# A helical minibinder against 5-formyltetrahydrofolate cyclo-ligase

The starting design was a 63-residue minibinder that rested three of its four helices against 5-formyltetrahydrofolate cyclo-ligase from Sphingobacteriaceae. All structures here were computed, and the outcomes were judged from their predicted interfaces, not measured.

Target sequence: MKKQELRKLYLQKRLELPPEAYQQLNEKLLSQFRKLNLNHIKCIHFFLPMREKVEPDTWLMINWIKQNHPLIRLTYPKADFATNRMRHFLDDNALEIANNSFGIPEPVAGTEINPAEIDLLLVPLLAFDQLGYRVGYGKGFYDRFMSECKPGTLFTGLSFFDPVDAIDDINSFDIPLHQCITPKKTWAFTGNL

Starting binder sequence: MDKEIERYVRKQWLKIGQLEDIYGLDLEDLLKRFKKKMTKEEFELLKYYFEHIDHKEYLAKHG

Here is the predicted structure of the unmutated complex.
């Protein structure tokens, strides 16, 4: 299937999840996330979940990290409409989160960090394939962000659903994942390292 | 084409892309919202950008 077909199909699959299924799938995602070896991870990027899109509830993982790995730094994205680039803010005492004019919580004050400091990057997606390629919303801002990260940053997806066999229309601008966490297991794409 | 109109529309097109890609907002809802603050000419050009220009390729080429 092509990306556009997969976007439509998998967005519909997420939107159709009953609340109990959503809760159970997020608990299983957290269980798999807790199994990761975080010994060499000092900084993790988390997207903040958009409830209307039934995204994985990254707040569960964020809260678990704060309780169990308090020395790991956490960062969150903000869109910068003047430059058309993402900015990244550290979760520290200076962080203030407020809703923007679209009703979306985002950093409004805090310590900005460089993408090169990130060791593990949680990448939003709708679907992924057996080669580690993903289908997101398709505008390329996360792909550009990923290209700004240091060598060795682990690009990690979160998905409620198993991978598809292959995405038919991958091009040279698509950056593949190194791994993807699902309720069943963590899928590794070691050839992409 | 008026260069100021094209520049303004391209900025809105990129802003909508960020809202969708980074925050997960719905494209149809965004287009309805932006239509209210744009002229007919501006909105038609915005639709042309979405139909004919790929955001990912544009970002890769224009940094």
């Amino acid at each position: 299937m092509k990306k556009q077909e997969l976007r439509k199909l998998y967005l519909q699959k997420r939107l159709e999840l009953p609340p109990e299924a959503y809760q159970q799938l997020n608990e299983k995602l957290l269980s798999q996330f807790r199994k990761l070896n975080l010994n060499h991870i000092k900084c993790i990027h988390f997207f903040l979940p958009m409830r209307e899109k039934v995204e994985p509830d990254t707040w569960l993982m964020i809260n678990w990290i704060k309780q169990n790995h308090p020395l790991i730094r956490l960062t969150y994205p903000k869109a910068d409409f003047a430059t058309n680039r993402m900015r990244h803010f550290l979760d520290d005492n200076a962080l203030e989160i407020a809703n923007n004019s679209f009703g979306i919580p985002e950093p409004v004050a805090g310590t900005e960090i460089n993408p090169a400091e990130i060791d593990l990057l949680l990448v939003p997606l709708l679907a992924f394939d057996q080669l580690g390629y993903r289908v997101g919303y398709g505008k390329g801002f996360y792909d550009r962000f990923m290209s700004e990260c240091k060598p060795g940053t682990l690009f990690t997806g979160l998905s409620f659903f198993d991978p598809v066999d292959a995405i038919d229309d991958i091009n040279s601008f698509d950056i593949p994942l190194h791994q993807c966490i699902t309720p069943k297991k963590t899928w590794a794409f070691t050839g992409n390292l | 084409m008026d260069k100021e109109i094209e520049r303004y529309v391209r900025k809105q097109w990129l802003k909508i892309g960020q809202l969708e890609d980074i925050y997960g907002l719905d494209l149809e809802d965004l287009l309805k919202r932006f239509k209210k603050k744009m002229t007919k000419e501006e909105f038609e050009l915005l639709k042309y950008y979405f139909e004919h220009i790929d955001h990912k390729e544009y970002l890769a080429k224009h940094g």

Binder helix 1 lay against target F81, F102 and F141, with binder D21 facing the backbone of target G138 to Y142. Helix 2 also leaned on target F102, while helix 4 ran past target K139, D143 and R144 and reached F173.

## Helices 1 and 4 around the target's phenylalanines

The first design carried L59→Y in binder helix 4, where leucine had rested on target G140, F141 and R144. It was predicted to bind worse than the start. The tyrosine variant could not be placed reliably, so its contacts were unknown. One possibility is that the large, rigid ring needed more room than this site offered.

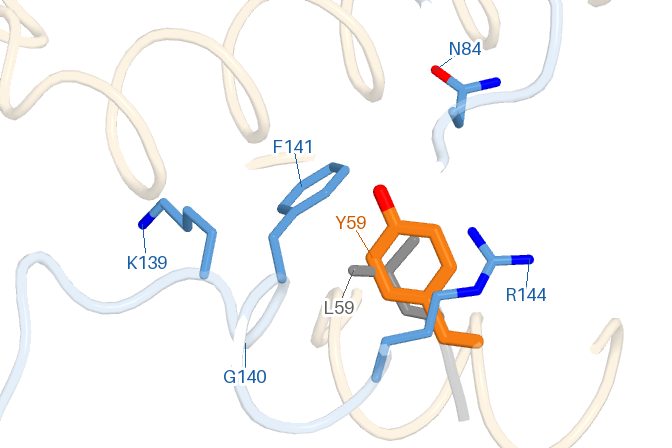
Binder L59→Y, with the old side chain in gray, the new one in orange, and target residues including G140, F141 and R144 in blue. Throughout, dashed lines are the polar contacts of just the one model drawn; the text counts only contacts that most of the models share.

In helix 1, L19→E replaced a binder leucine that touched target F81 and F102. The modelled interaction got much weaker, and no trustworthy pose emerged. A carboxylate beside these rings would probably shed water without gaining a polar partner in return.

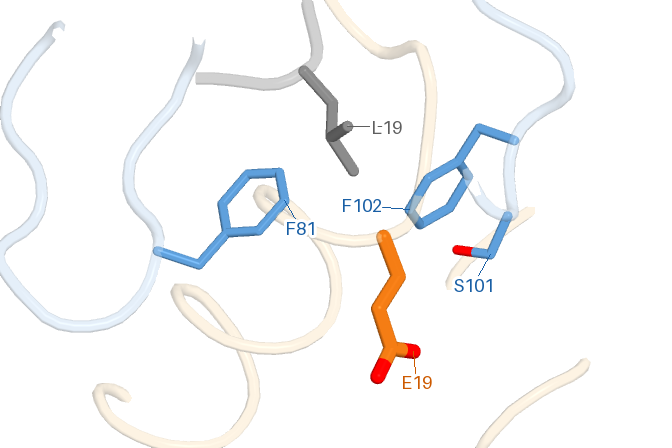
Binder L19→E, laid onto the earlier design's pose, beside target F81, S101 and F102.

Binder D21 hydrogen-bonded to the target backbone from G138 through Y142 and lay against K139 and F141. With D21→T, the design was predicted to bind worse. Threonine kept only the contact with target F141, and binder I22 lost its own contact with that ring. Consecutive backbone NH groups can cradle a negative charge, and a neutral hydroxyl was probably a poor stand-in for the carboxylate.

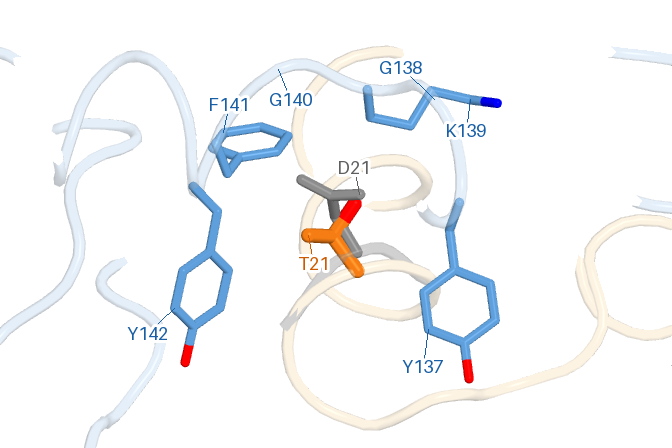
Binder D21→T beside the target stretch from Y137 to Y142.

The substitution L19→F put an aromatic ring where the binder's leucine met target F81 and F102. Predicted binding weakened, leaving the starting design as the running best. Phenylalanine reached the same rings, but the backbone of binder G63 lost its hydrogen bond to target R144. Being hydrophobic was apparently not enough here, and the extra bulk may have shifted how the binder sat.

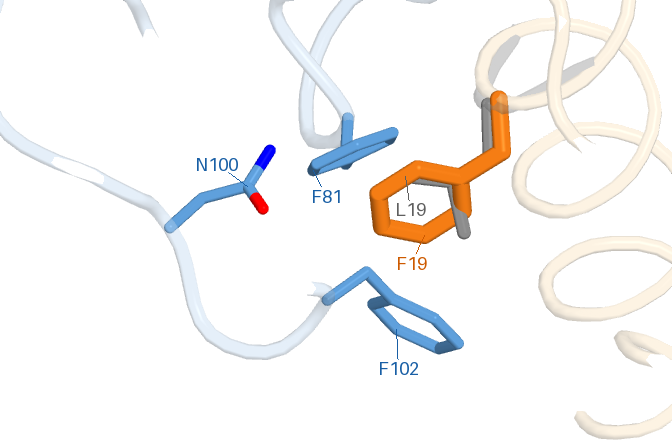
Binder L19→F with target F81, N100 and F102.

Binder E20 touched target Y137 and K139 and formed a salt bridge with the lysine. Making the substitution E20→M strengthened the modelled interaction, and this design became the running best. Methionine lay against target K139 alone. The salt bridge was gone, as were binder D21's hydrogen bond to target Y142, binder I22's contact with target F141, and binder D26's salt bridge with target K53.

These losses did not explain the gain. Perhaps methionine suited the hydrocarbon stem of the lysine, while the original charge pair had been worth little in competition with water.

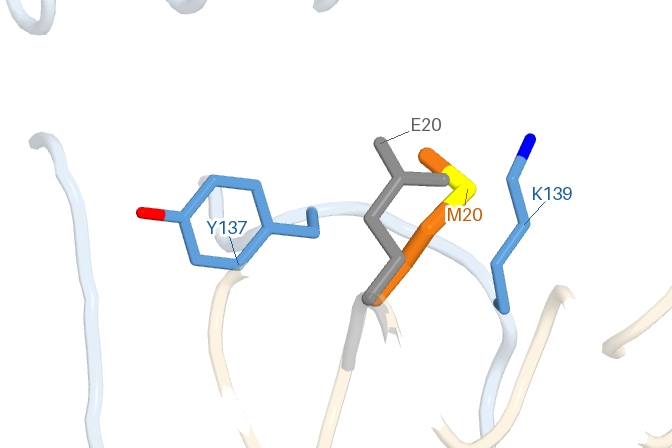
Binder E20→M next to target Y137 and K139.

On that background came Q18→M. The binder's glutamine had sat among target A79, F81, N84 and F141 and, in the running best, hydrogen-bonded to the backbone of target D80. The new design was predicted to bind better, so E20→M + Q18→M was carried forward.

Methionine gave up the hydrogen bond but kept those neighbours and also nestled against target D80 and R85. Binder F34 came into contact with target F102 as well. Filling this partly hydrophobic site probably mattered more than the bond made by a polar amide.

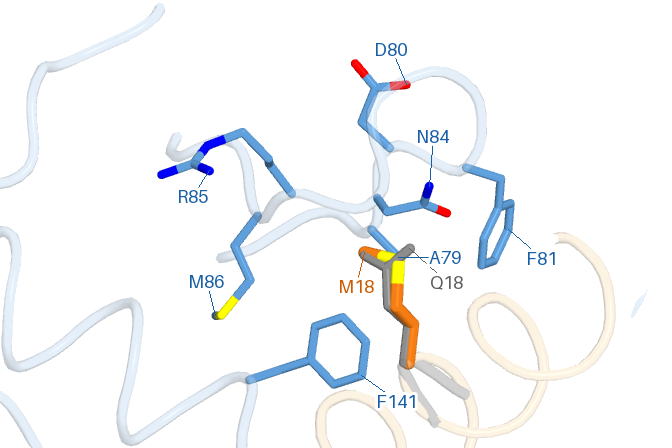
Binder Q18→M among target A79, D80, F81, N84, R85 and F141.

## Helix 4 beside target D143 and F173

Binder A60 touched only target F173, and A60→M lengthened its side chain considerably. Predicted binding stayed about the same, and the substitution was not kept. Methionine added contacts with target D143 and R144, and binder K61 reached target F173, while binder F34 lost touch with target F102. The added contacts may have been too exposed to repay the cost of holding a flexible side chain still.

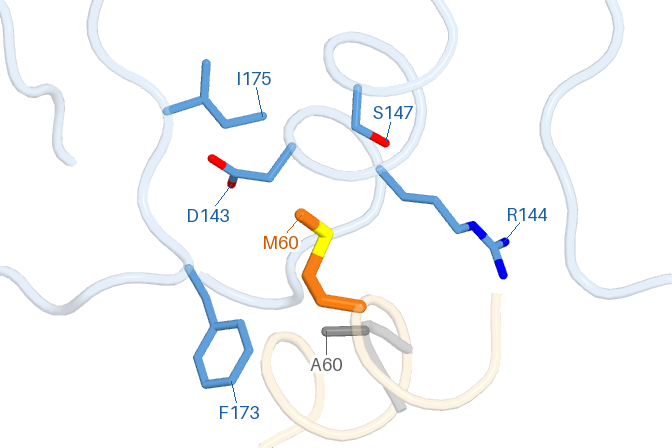
Binder A60→M near target D143, R144 and F173.

The substitution E57→K reversed the charge of another binder residue resting on target F173. The modelled interaction was essentially unchanged, and the running best stood. Lysine still touched that ring, although binder K56 no longer fitted closely against target D143. The contact at position 57 probably relied on the methylene groups that glutamate and lysine share, with charge playing little part.

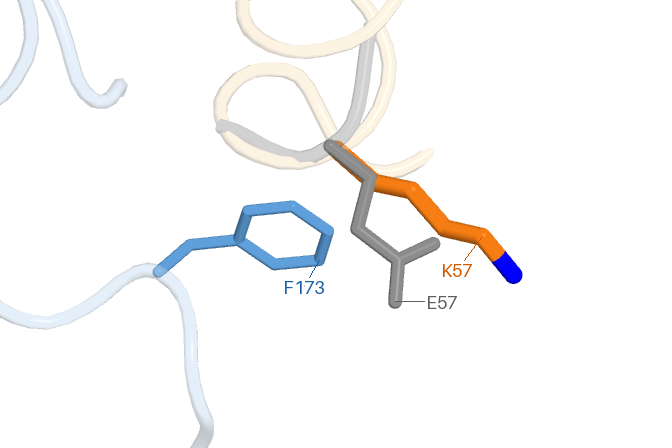
Binder E57→K against target F173.

Binder K56 formed salt bridges with target D143 and D174 and lay against G140, D143 and F173, though it also sat near the positive charge of target K3. The K56→N design was predicted to bind worse than the running best. Asparagine touched target G140 and hydrogen-bonded to D174, and binder M20 picked up target Y137. The lysine's reach and its pairing with the aspartates seemed to outweigh any repulsion from target K3.

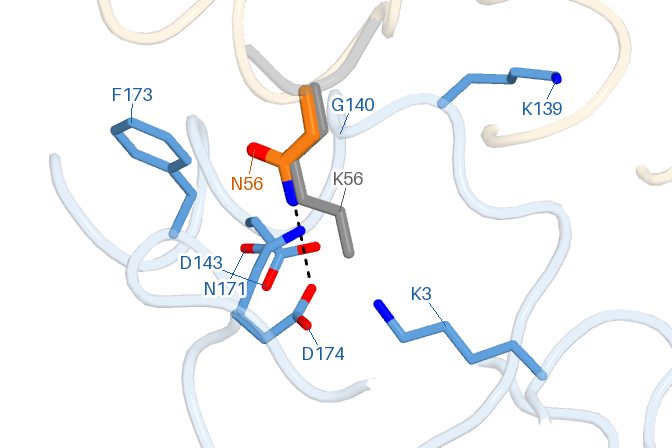
Binder K56→N with target K3, G140, D143, F173 and D174.

## The binder residues flanking target F141

Back in helix 1, M18→Y replaced the binder methionine that contacted target A79, D80, F81, N84, R85 and F141. This design was predicted to bind about as well as the running best, so methionine stayed.

Tyrosine touched target A79, F81, M86 and F141, and the surrounding contacts rearranged. Binder I22 traded target P77 and A79 for Y142, binder Y23 exchanged its hydrogen bond to the target A79 backbone for one to N100, and the backbone of binder K11 bonded to target N84. The site appeared able to accept another large, uncharged side chain, with gains and losses roughly cancelling.

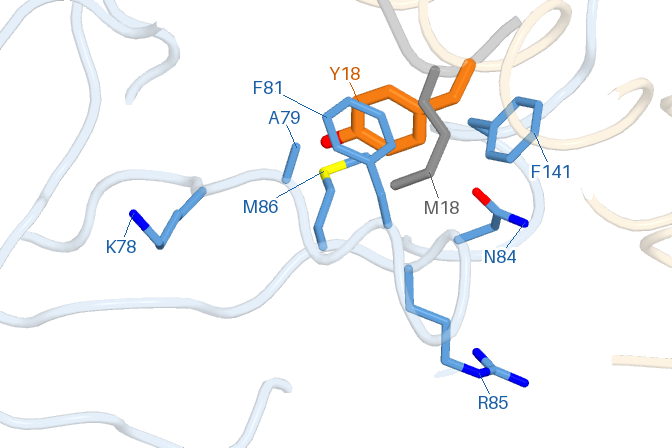
Binder M18→Y among target A79, F81, M86 and F141.

With L59→R, arginine took the place of the binder leucine lying on target G140, F141 and R144. The modelled interaction became far weaker. The new side chain still touched target F141 and R144, but it brought its positive charge close to that of R144. Binder K56 and E57 also lost close contact with target D143 and F173, respectively. Repulsion and added length probably combined to unsettle helix 4.

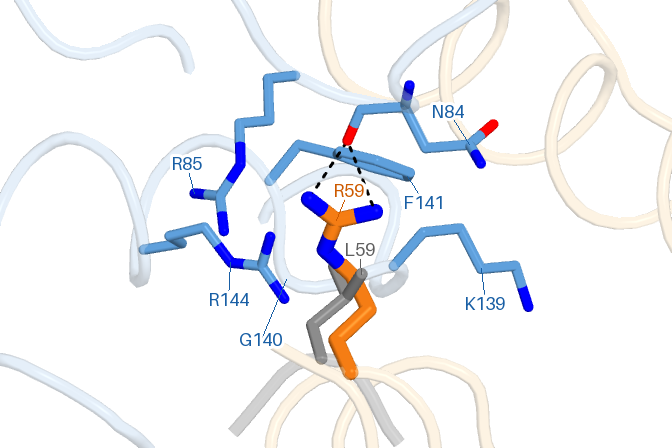
Binder L59→R near target G140, F141 and R144.

At the same binder position, L59→V put a shorter, branched side chain where leucine met target G140, F141 and R144. The design was predicted to bind better, making E20→M + Q18→M + L59→V the running best. Valine kept target F141 and R144 and no longer touched G140, so no new contact accounted for the improvement. Taken with tyrosine and arginine, the result suggested a tight space in which a compact nonpolar residue let the helix settle more comfortably.

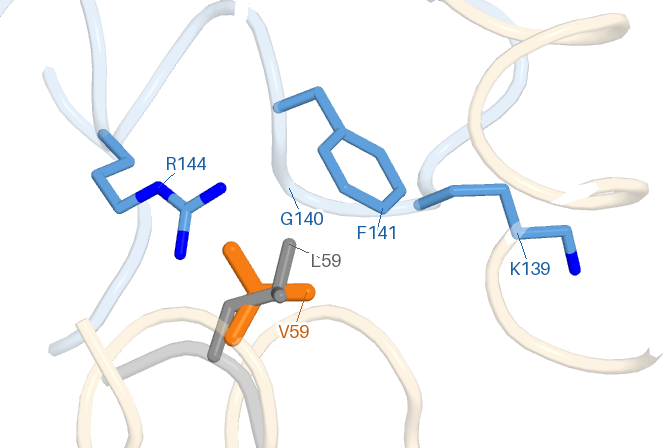
Binder L59→V with target K139, G140, F141 and R144.

## The target loops bearing F102, K139 and F81

In binder helix 2, L30→Q changed a leucine whose only target partner was F102. The modelled interaction got weaker, and leucine was retained. Glutamine merely grazed the ring, which suggested that nonpolar cover over target F102 was useful even outside helix 1.

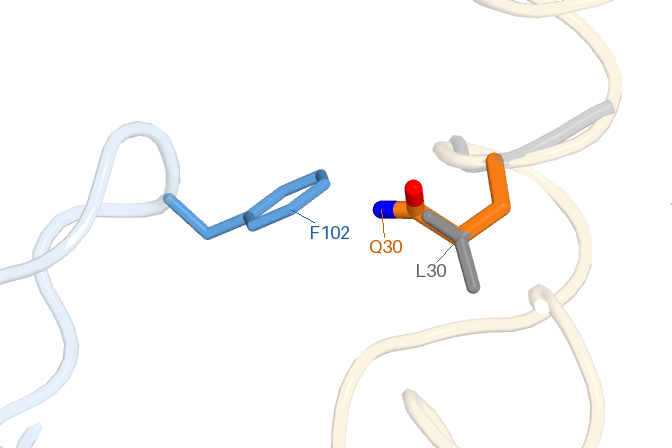
Binder L30→Q beside target F102.

In the running best, binder D21 hydrogen-bonded to the target backbone from G138 through F141 and touched K139 and F141. The D21→W design was predicted to bind far worse. Tryptophan lay against target G138, K139 and F141 but made none of those hydrogen bonds.

Elsewhere, binder Y23 reached target M50, the binder G24 backbone bonded to target K53, and binder D54 formed a salt bridge with target K139. Binder L14, M20 and I22 lost target N84, K139 and P77, respectively. As with threonine, the missing carboxylate was the likely problem, here compounded by a ring bulky enough to displace its neighbours.

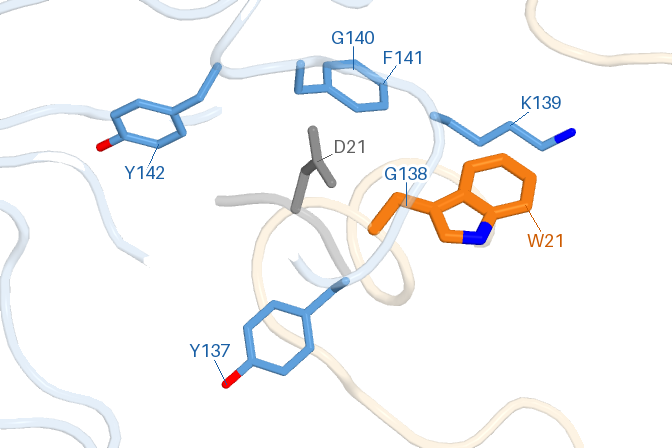
Binder D21→W alongside target residues Y137 to Y142.

The substitution M18→R placed arginine where the binder's methionine sat among target A79, D80, F81, N84, R85 and F141. Predicted binding fell sharply, and the running best was unchanged. The variant's placement was too uncertain for contacts to be read. Since tyrosine had been tolerated, size alone was an unlikely cause. More plausibly, a positive charge was costly to bury among the target's phenylalanines and near its R85.

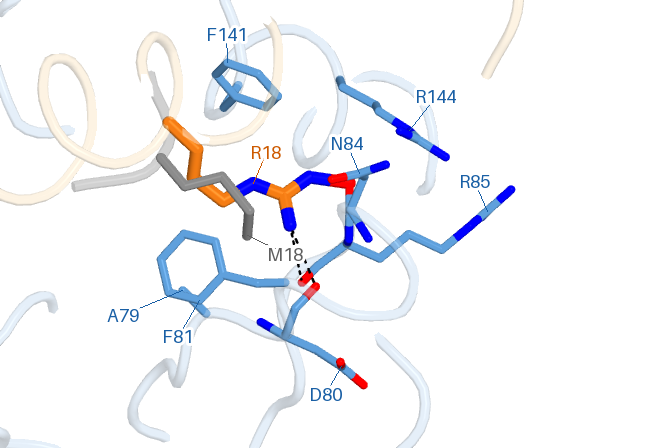
Binder M18→R with target A79, D80, F81, R85, F141 and R144.

## The interface as a whole

The best design overall carried Q18→M + E20→M + L59→V. It was predicted to bind far better than the start, and its interface was modelled with confidence.

Final binder sequence: MDKEIERYVRKQWLKIGMLMDIYGLDLEDLLKRFKKKMTKEEFELLKYYFEHIDHKEYVAKHG

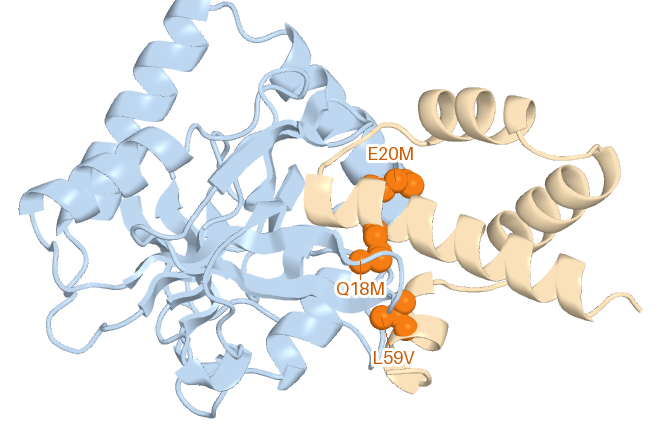
The whole final complex, with the target in pale blue, the binder in pale orange, and the side chains from Q18→M + E20→M + L59→V as orange spheres.

The predictions favored a binder that combined charged anchors with well-fitted nonpolar side chains. The anchors were binder D21, against the target backbone from G138 to F141, and binder K56, paired with target D143 and D174. Around target F81, F102 and F141, the models preferred leucine at binder positions 19 and 30, a large uncharged residue such as methionine or tyrosine at 18, and compact valine at 59. Methionine was favored over glutamate at binder position 20, while 57 and 60 were indifferent to the substitutions tried.

The predictions argued against replacing either anchor, putting glutamine at binder position 30, or adding bulk at 19 or 59. Along with tryptophan at 21, the most costly substitutions put a charge into a nonpolar contact: arginine at binder position 18, glutamate at 19, and arginine at 59 beside target R144.